# A minibinder against UPF0235 protein HN693_03330

The target was UPF0235 protein HN693_03330 from Micrococcales.

Target sequence: MKIKVHVKPGARGPESLELTEDGIYVVKIKAKPVDGAANQAVIKFIAAEFGVKANRVRITSGFTSRIKYLEIDTEI

Starting binder: SEKELEAAKEIVRKRLAARMVEIAKEEGLSGDIEELAKAFMKQAKSDKEIKALGMSKQDITKAHIEFLKRWDAAQAQ

Predicted structure:
């Protein structure tokens, strides 16, 4: 399945996931917006929220953008 | 109790997710992630049990995740 996320890195509070009315998942993560660290944190957080292993989640577009498309394989 | 409340929320999340799969089929939704989310949010906003249980935005997001999992499984068949 595919989802669209808006990543908000550098969160000081709890990490969170919220669906907006526009169909975007807002992802607040603690990782800093530094080369790949935010991307790895997003992958791990989304995998946990969807109940899958991290290798089932990948970024398909927006690697350097806060707006990303992710592909999630829920078949295990 | 807190355990009973969380169990009630889980029942509502599953019921809403199952209902949304049926609505998406009936309306012929194409599987566009934005279209599915908008339809879901419309149903969630008007759901009396969501209001009665005081379900948070995170609780509702979990229901949408369940809907997407069920919808994805339905499309694979």
């Amino acid at each position: 399945m595919k989802i669209k996320v808006h990543v908000k890195p550098g969160a000081r509070g709890p990490e969170s996931l919220e669906l907006t009315e526009d169909g975007i998942y807002v992802v607040k993560i603690k990782a800093k917006p530094v080369d790949g660290a935010a991307n790895q944190a997003v992958i791990k957080f989304i995998a946990a929220e969807f109940g899958v292993k991290a290798n089932r989640v990948r970024i398909t577009s927006g690697f350097t953008s806060r707006i990303k498309y992710l592909e999630i394989d829920t078949e295990i | 109790s807190e355990k009973e409340l969380e169990a009630a929320k889980e029942i509502v999340r599953k019921r809403l997710a199952a209902r949304m799969v049926e609505i998406a089929k009936e309306e012929g939704l194409s599987g566009d992630i934005e279209e599915l989310a908008k339809a879901f949010m419309k149903q969630a906003k008007s759901d009396k049990e969501i209001k009665a249980l005081g379900m948070s935005k995170q609780d509702i997001t979990k229901a949408h995740i369940e809907f997407l999992k069920r919808w994805d499984a339905a499309q694979a068949q």

All structures were computed, and the effect of each mutation was inferred from those predictions rather than measured.

## Helices 2 and 4 against the target's strands

Consider K25R, K57D and T61D, which together were predicted to bind far worse than the starting design, the initial reference. Binder Lys25 had made no lasting contact, but Lys57 had formed a salt bridge with target Glu18. Binder Thr61 had rested against the target's Leu17, Glu18 and Tyr25 and hydrogen-bonded to its Leu19 backbone. The mutant could not be placed reliably, perhaps because both new aspartates repelled target Glu18.

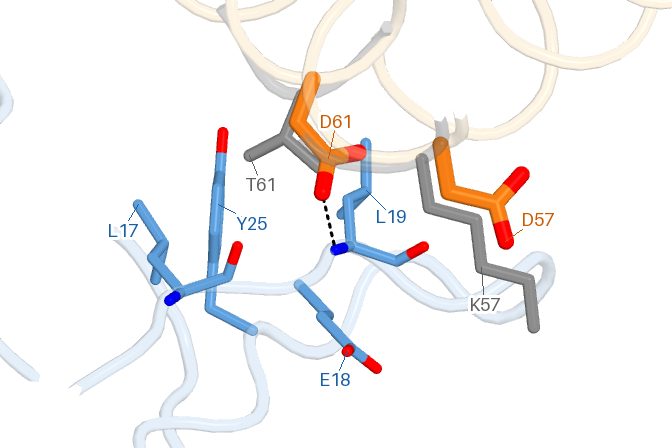
T61D and K57D near target Leu17, Glu18, Leu19 and Tyr25, with old side chains gray, new ones orange and target residues blue. Throughout, dashed lines are the polar contacts of just the one model drawn; the text goes by what most predictions agree on, which may be fewer bonds.

K69W, applied to helix 4, yielded about the same predicted affinity as the reference. The lysine had touched target Phe50 and Thr74. Tryptophan kept a hydrogen bond to the Phe50 backbone and spread over target Met1, Val52 and Thr74. Binder Asp72 gained a hydrogen bond to target Thr74, but contacts with target Met1, Lys4 and Tyr25 lapsed elsewhere, possibly cancelling the gains.

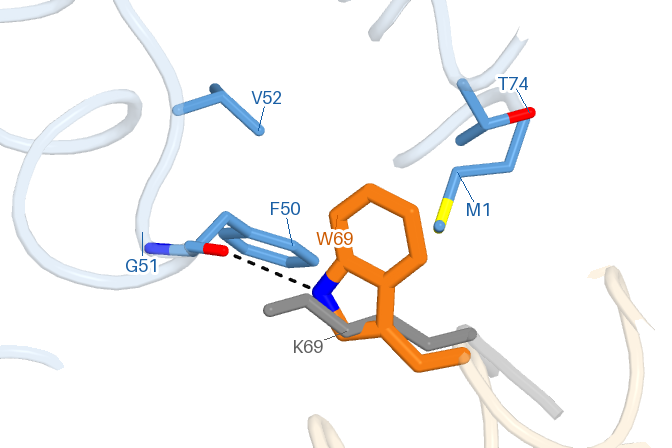
K69W beside target Met1, Phe50, Val52 and Thr74.

Against the reference, the K38Q, H64E and L68V mutant lost heavily on predicted affinity, with no dependable bound arrangement. Binder Lys38 had only grazed the target. His64, however, had lain against target Leu19 and Tyr25, hydrogen-bonding to the latter, and binder Leu68 had covered target Met1 and Tyr25. A charge and a shorter side chain may have suited this largely nonpolar patch poorly, though their effects were not separated.

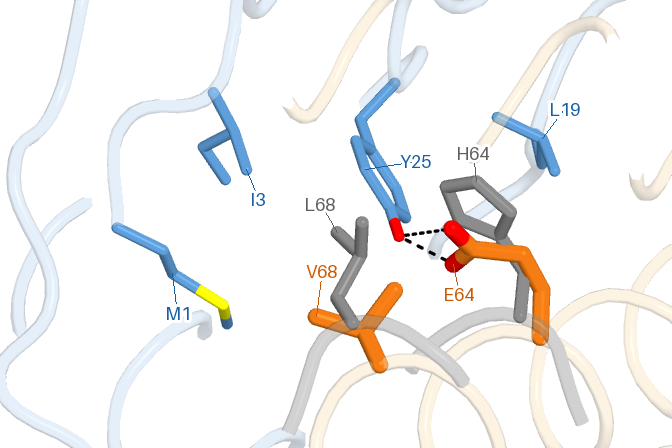
H64E and L68V with target Met1, Ile3, Leu19 and Tyr25.

Consider I33H in helix 2, which left predicted binding about the same. Isoleucine had contacted target Ile3, Lys4 and Tyr69. Histidine exchanged Tyr69 for Tyr25 and hydrogen-bonded to the target backbone at Lys4 and Gly23. Those bonds may only have repaid the cost of taking a polar ring out of water.

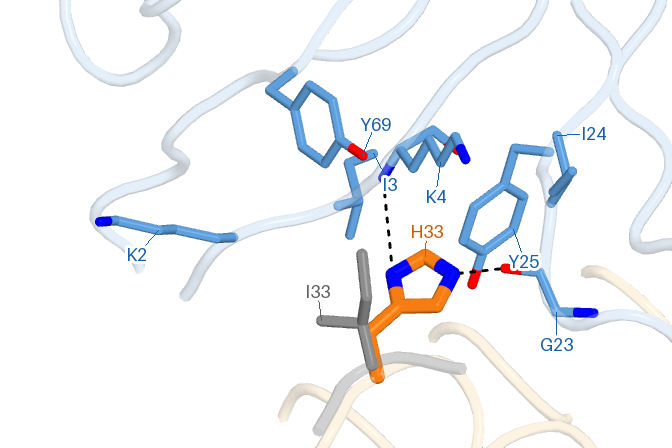
I33H among target Ile3, Lys4, Gly23, Tyr25 and Tyr69.

## The rim of the interface

K69M yielded a binder predicted to match the reference. Methionine touched only target Thr74, giving up the lysine's contact and backbone hydrogen bond with target Phe50. That bond therefore seemed dispensable here, although binder Asp72 again bonded to target Thr74 and may have compensated.

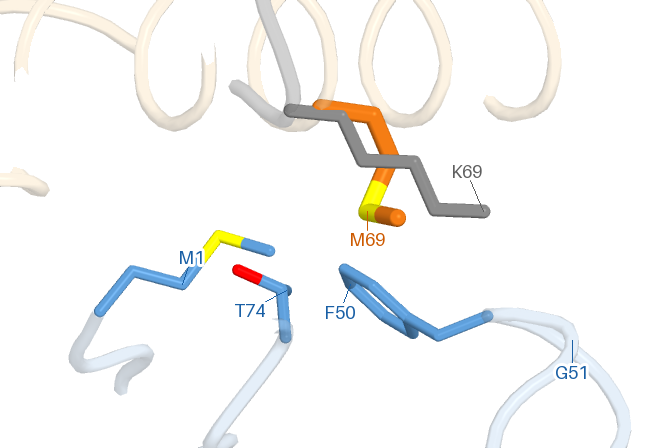
K69M near target Met1, Phe50 and Thr74.

Against the reference, the K38R mutant roughly tied on predicted affinity. Like lysine, arginine only brushed the target's acidic loop at Glu21 and Asp22, so exchanging one positive group for another presumably mattered little. The reference was still the starting design.

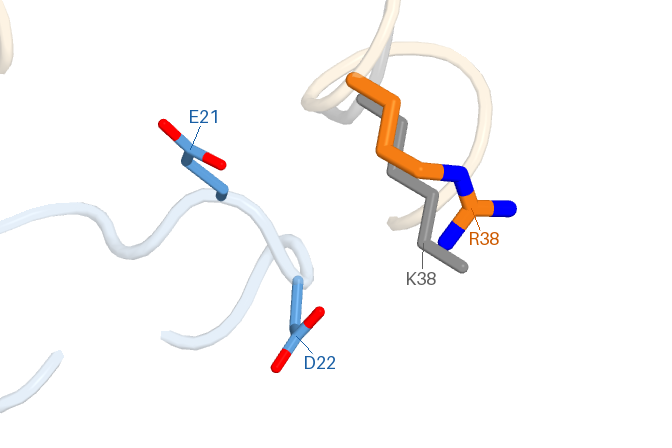
K38R beside target Glu21 and Asp22.

## The target's first strand and the Gly23 loop

Consider I33H, K69W and D72E, which together improved predicted binding and were carried forward as the new reference. Binder His33 lay along target Lys2, Ile3 and Lys4, while Trp69 again covered target Met1, Val52 and Thr74. Binder Glu72 kept the aspartate's contact with target Met1 and hydrogen-bonded to target Thr74. Elsewhere, binder Leu68 shifted from target Tyr25 to Phe50.

I33H and K69W had each been neutral alone, and aspartate had reached target Thr74 in neutral mutants. The longer glutamate may have spanned Met1 and Thr74 more comfortably, but it was never tested alone, so the gain belonged to the combination.

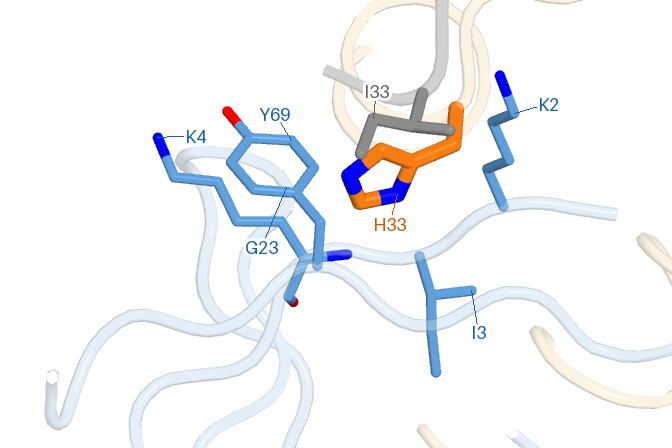
I33H with target Lys2, Ile3, Lys4, Gly23 and Tyr69.

A37S, applied to this binder, yielded tighter predicted binding and joined the reference. Alanine had touched target Leu19 and Gly23. Serine touched only Gly23, while binder Phe40 came into contact with Leu19. No new hydrogen bond appeared, and the contacts did not clearly explain the gain, though helix 2 may have settled differently.

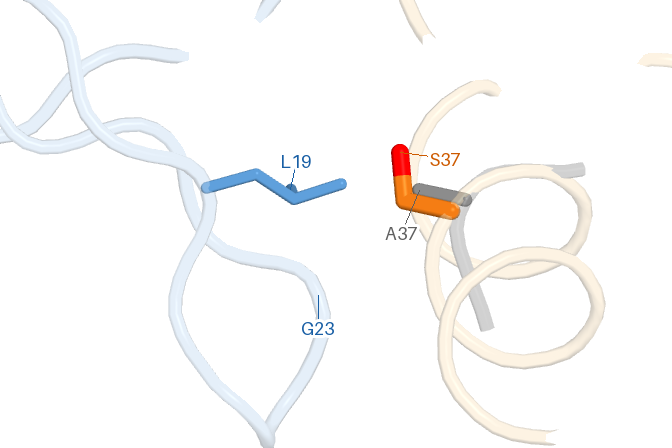
A37S next to target Leu19 and Gly23.

## The target's helix at Glu49 and Phe50

Against the reference, the I65L mutant lost by a wide margin on predicted affinity. Binder Ile65 in helix 4 had nestled against target Glu49 and Phe50, whereas the leucine mutant had no credible position on the target. The two residues are equal in size and similarly hydrophobic, which suggested that the location of the branch mattered.

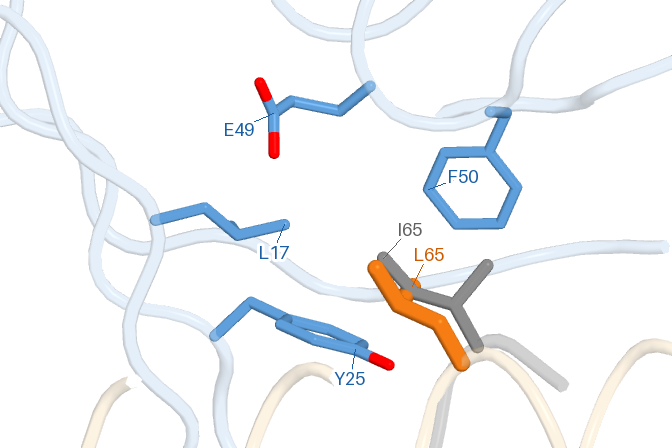
I65L near target Leu17, Tyr25, Glu49 and Phe50.

Consider I65T, which also worsened predicted binding greatly. Threonine still touched target Phe50 but no longer Glu49. Binder Lys57 lost its salt bridge to target Glu18, and binder His33 left target Lys4. Threonine branches where isoleucine does but is smaller and polar, so the site appeared to need both isoleucine's shape and its nonpolar bulk.

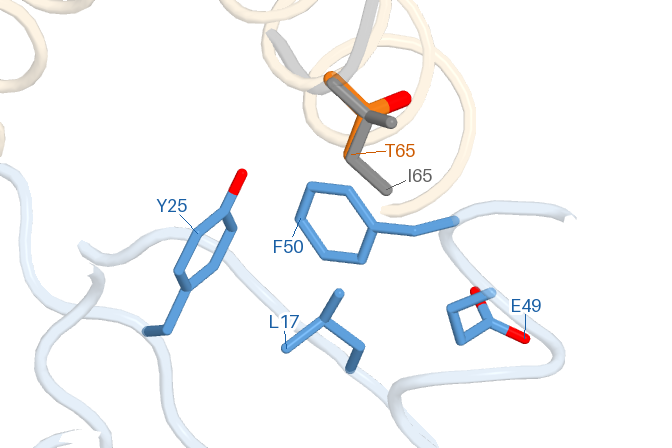
I65T near target Leu17, Tyr25, Glu49 and Phe50.

## Across the face of the strands

H33Y, K57H and W69E, applied together, yielded a far looser predicted binder with no reliable docking. In the reference, binder His33 had met target Ile3, Lys4 and Tyr25, Lys57 had paired with target Glu18, and Trp69 had covered target Met1, Val52 and Thr74. A larger ring, a lost positive charge or an acid on a nonpolar patch could each have been responsible.

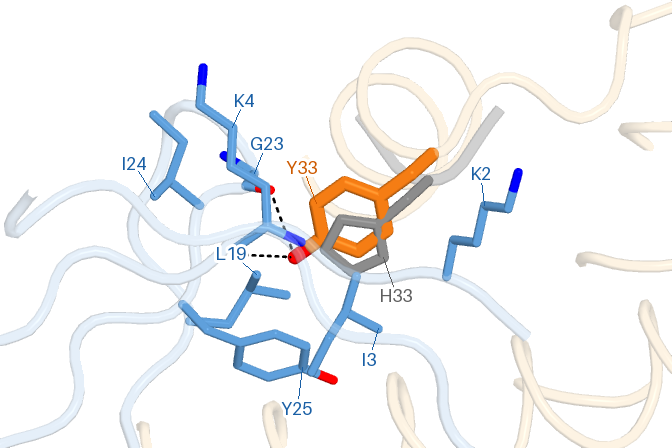
H33Y among target Ile3, Lys4, Leu19, Gly23 and Tyr25.

Against the reference, the L68K mutant won on predicted affinity and replaced it. Leucine had contacted target Met1, Tyr25 and Phe50. Lysine kept only Met1 but added a hydrogen bond to the backbone of target Lys2. Its long hydrocarbon stem probably preserved some nonpolar contact while its amine satisfied an exposed strand carbonyl.

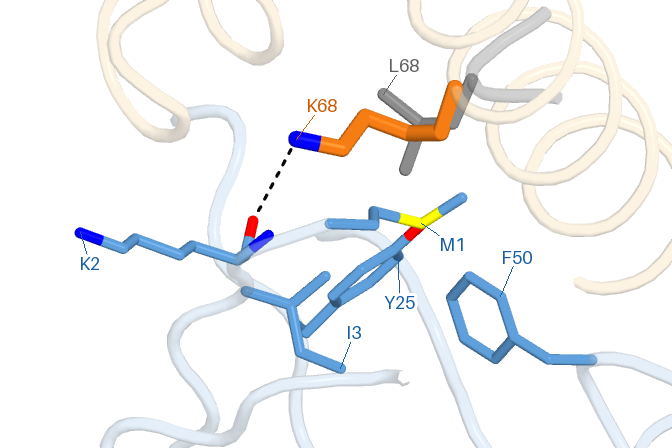
L68K with target Met1, Lys2, Tyr25 and Phe50.

Consider S37R, which was predicted to weaken binding severely and left no trustworthy complex. Binder Ser37 had sat directly against target Gly23. Since alanine and serine had both fitted, arginine was probably too large for so close an approach, despite the acidic residues in that loop.

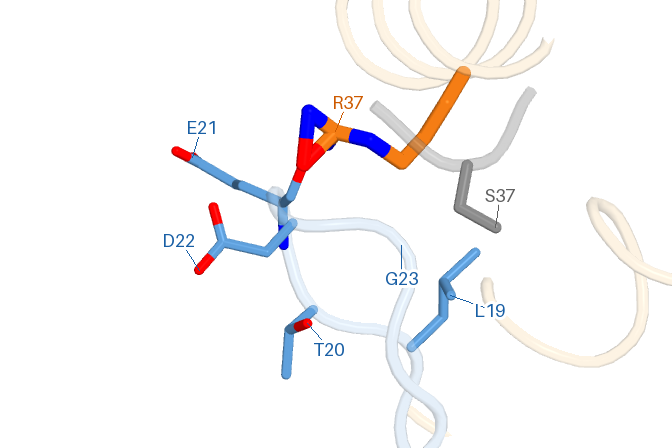
S37R beside the target segment from Leu19 to Gly23.

K57V, I65R and W69M, applied together, yielded much looser predicted binding, again without a convincing placement. The mutations removed the lysine that paired with target Glu18, put a long charged group where isoleucine had met target Phe50, and shrank the side chain over target Met1 and Val52. The earlier sensitivity of binder position 65 made I65R a plausible cause, but it was not isolated.

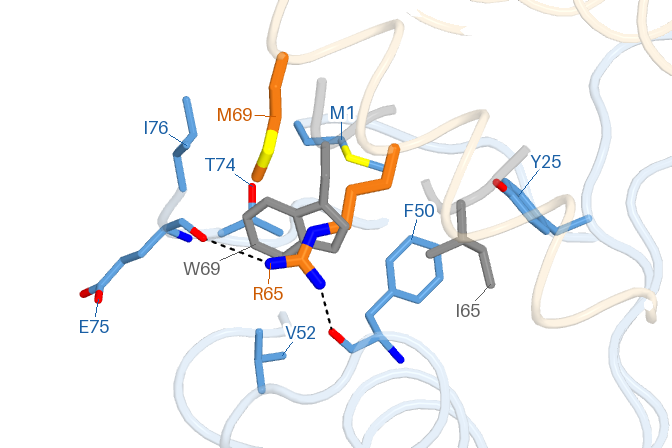
I65R and W69M near target Met1, Tyr25, Phe50, Val52 and Thr74.

## Charged residues around helix 2

Against the reference, the D32E mutant was about level on predicted affinity and was not kept. Neither acid made a persistent target contact from this binder loop, consistent with a position outside the interface.

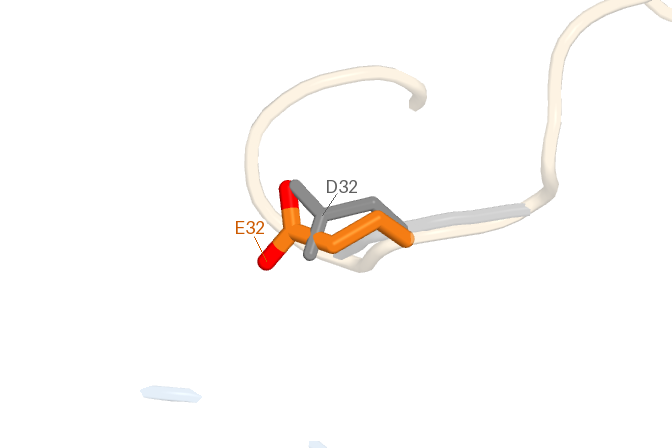
D32E, with no target residue close enough to be drawn.

Consider E34P, K45E and K68L, which together worsened predicted binding. Binder Glu34 had formed a salt bridge with target Lys4, and binder Lys45 had hydrogen-bonded to the backbone of target Glu21. Neither replacement held a contact. Leucine restored contact with target Phe50 but lost the bond to the Lys2 backbone, and binder His33 came away from target Ile3, Lys4 and Tyr25. Proline may have disturbed helix 2 and glutamate may have repelled target Glu21, while K68L undid an earlier gain.

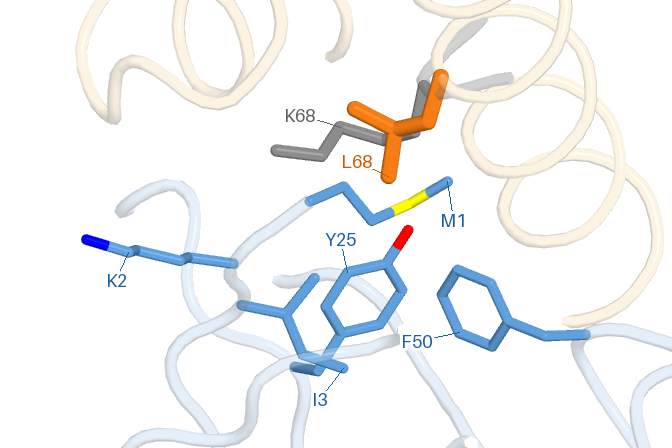
K68L with target Met1, Lys2, Tyr25 and Phe50.

## What the target wants from a binder

The best design carried I33H, A37S, L68K, K69W and D72E. It was predicted, with a confidently modelled interface, to bind far better than the starting design.

Final binder: SEKELEAAKEIVRKRLAARMVEIAKEEGLSGDHEELSKAFMKQAKSDKEIKALGMSKQDITKAHIEFKWRWEAAQAQ

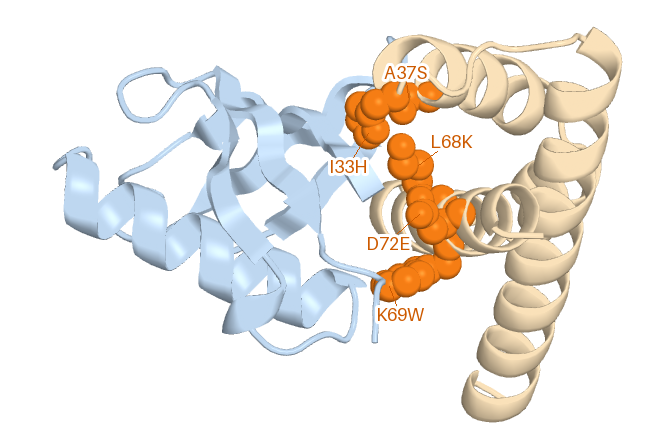
The whole final complex, with the target pale blue, the binder pale orange and side chains that differ from the start as orange spheres.

Binder helices 2 and 4 carried the interface. The clearest preferences in the predictions were isoleucine at binder position 65 against target Glu49 and Phe50, a small residue at 37 against target Gly23, and lysine at 68 reaching the target's Lys2 backbone. His33, Trp69 and Glu72 were favored as a set, along the target's first strand and around its Thr74.

The predictions also supported keeping binder Thr61 and His64 against target Leu19 and its surroundings, and the complementary charges of binder Glu34, Lys45 and Lys57 facing target Lys4, Glu21 and Glu18, though these were changed only in combinations. They disfavored even a conservative replacement of binder Ile65 and bulk at position 37. Less certainly, they argued against acids facing the target's glutamates or nonpolar patches, and against proline in helix 2.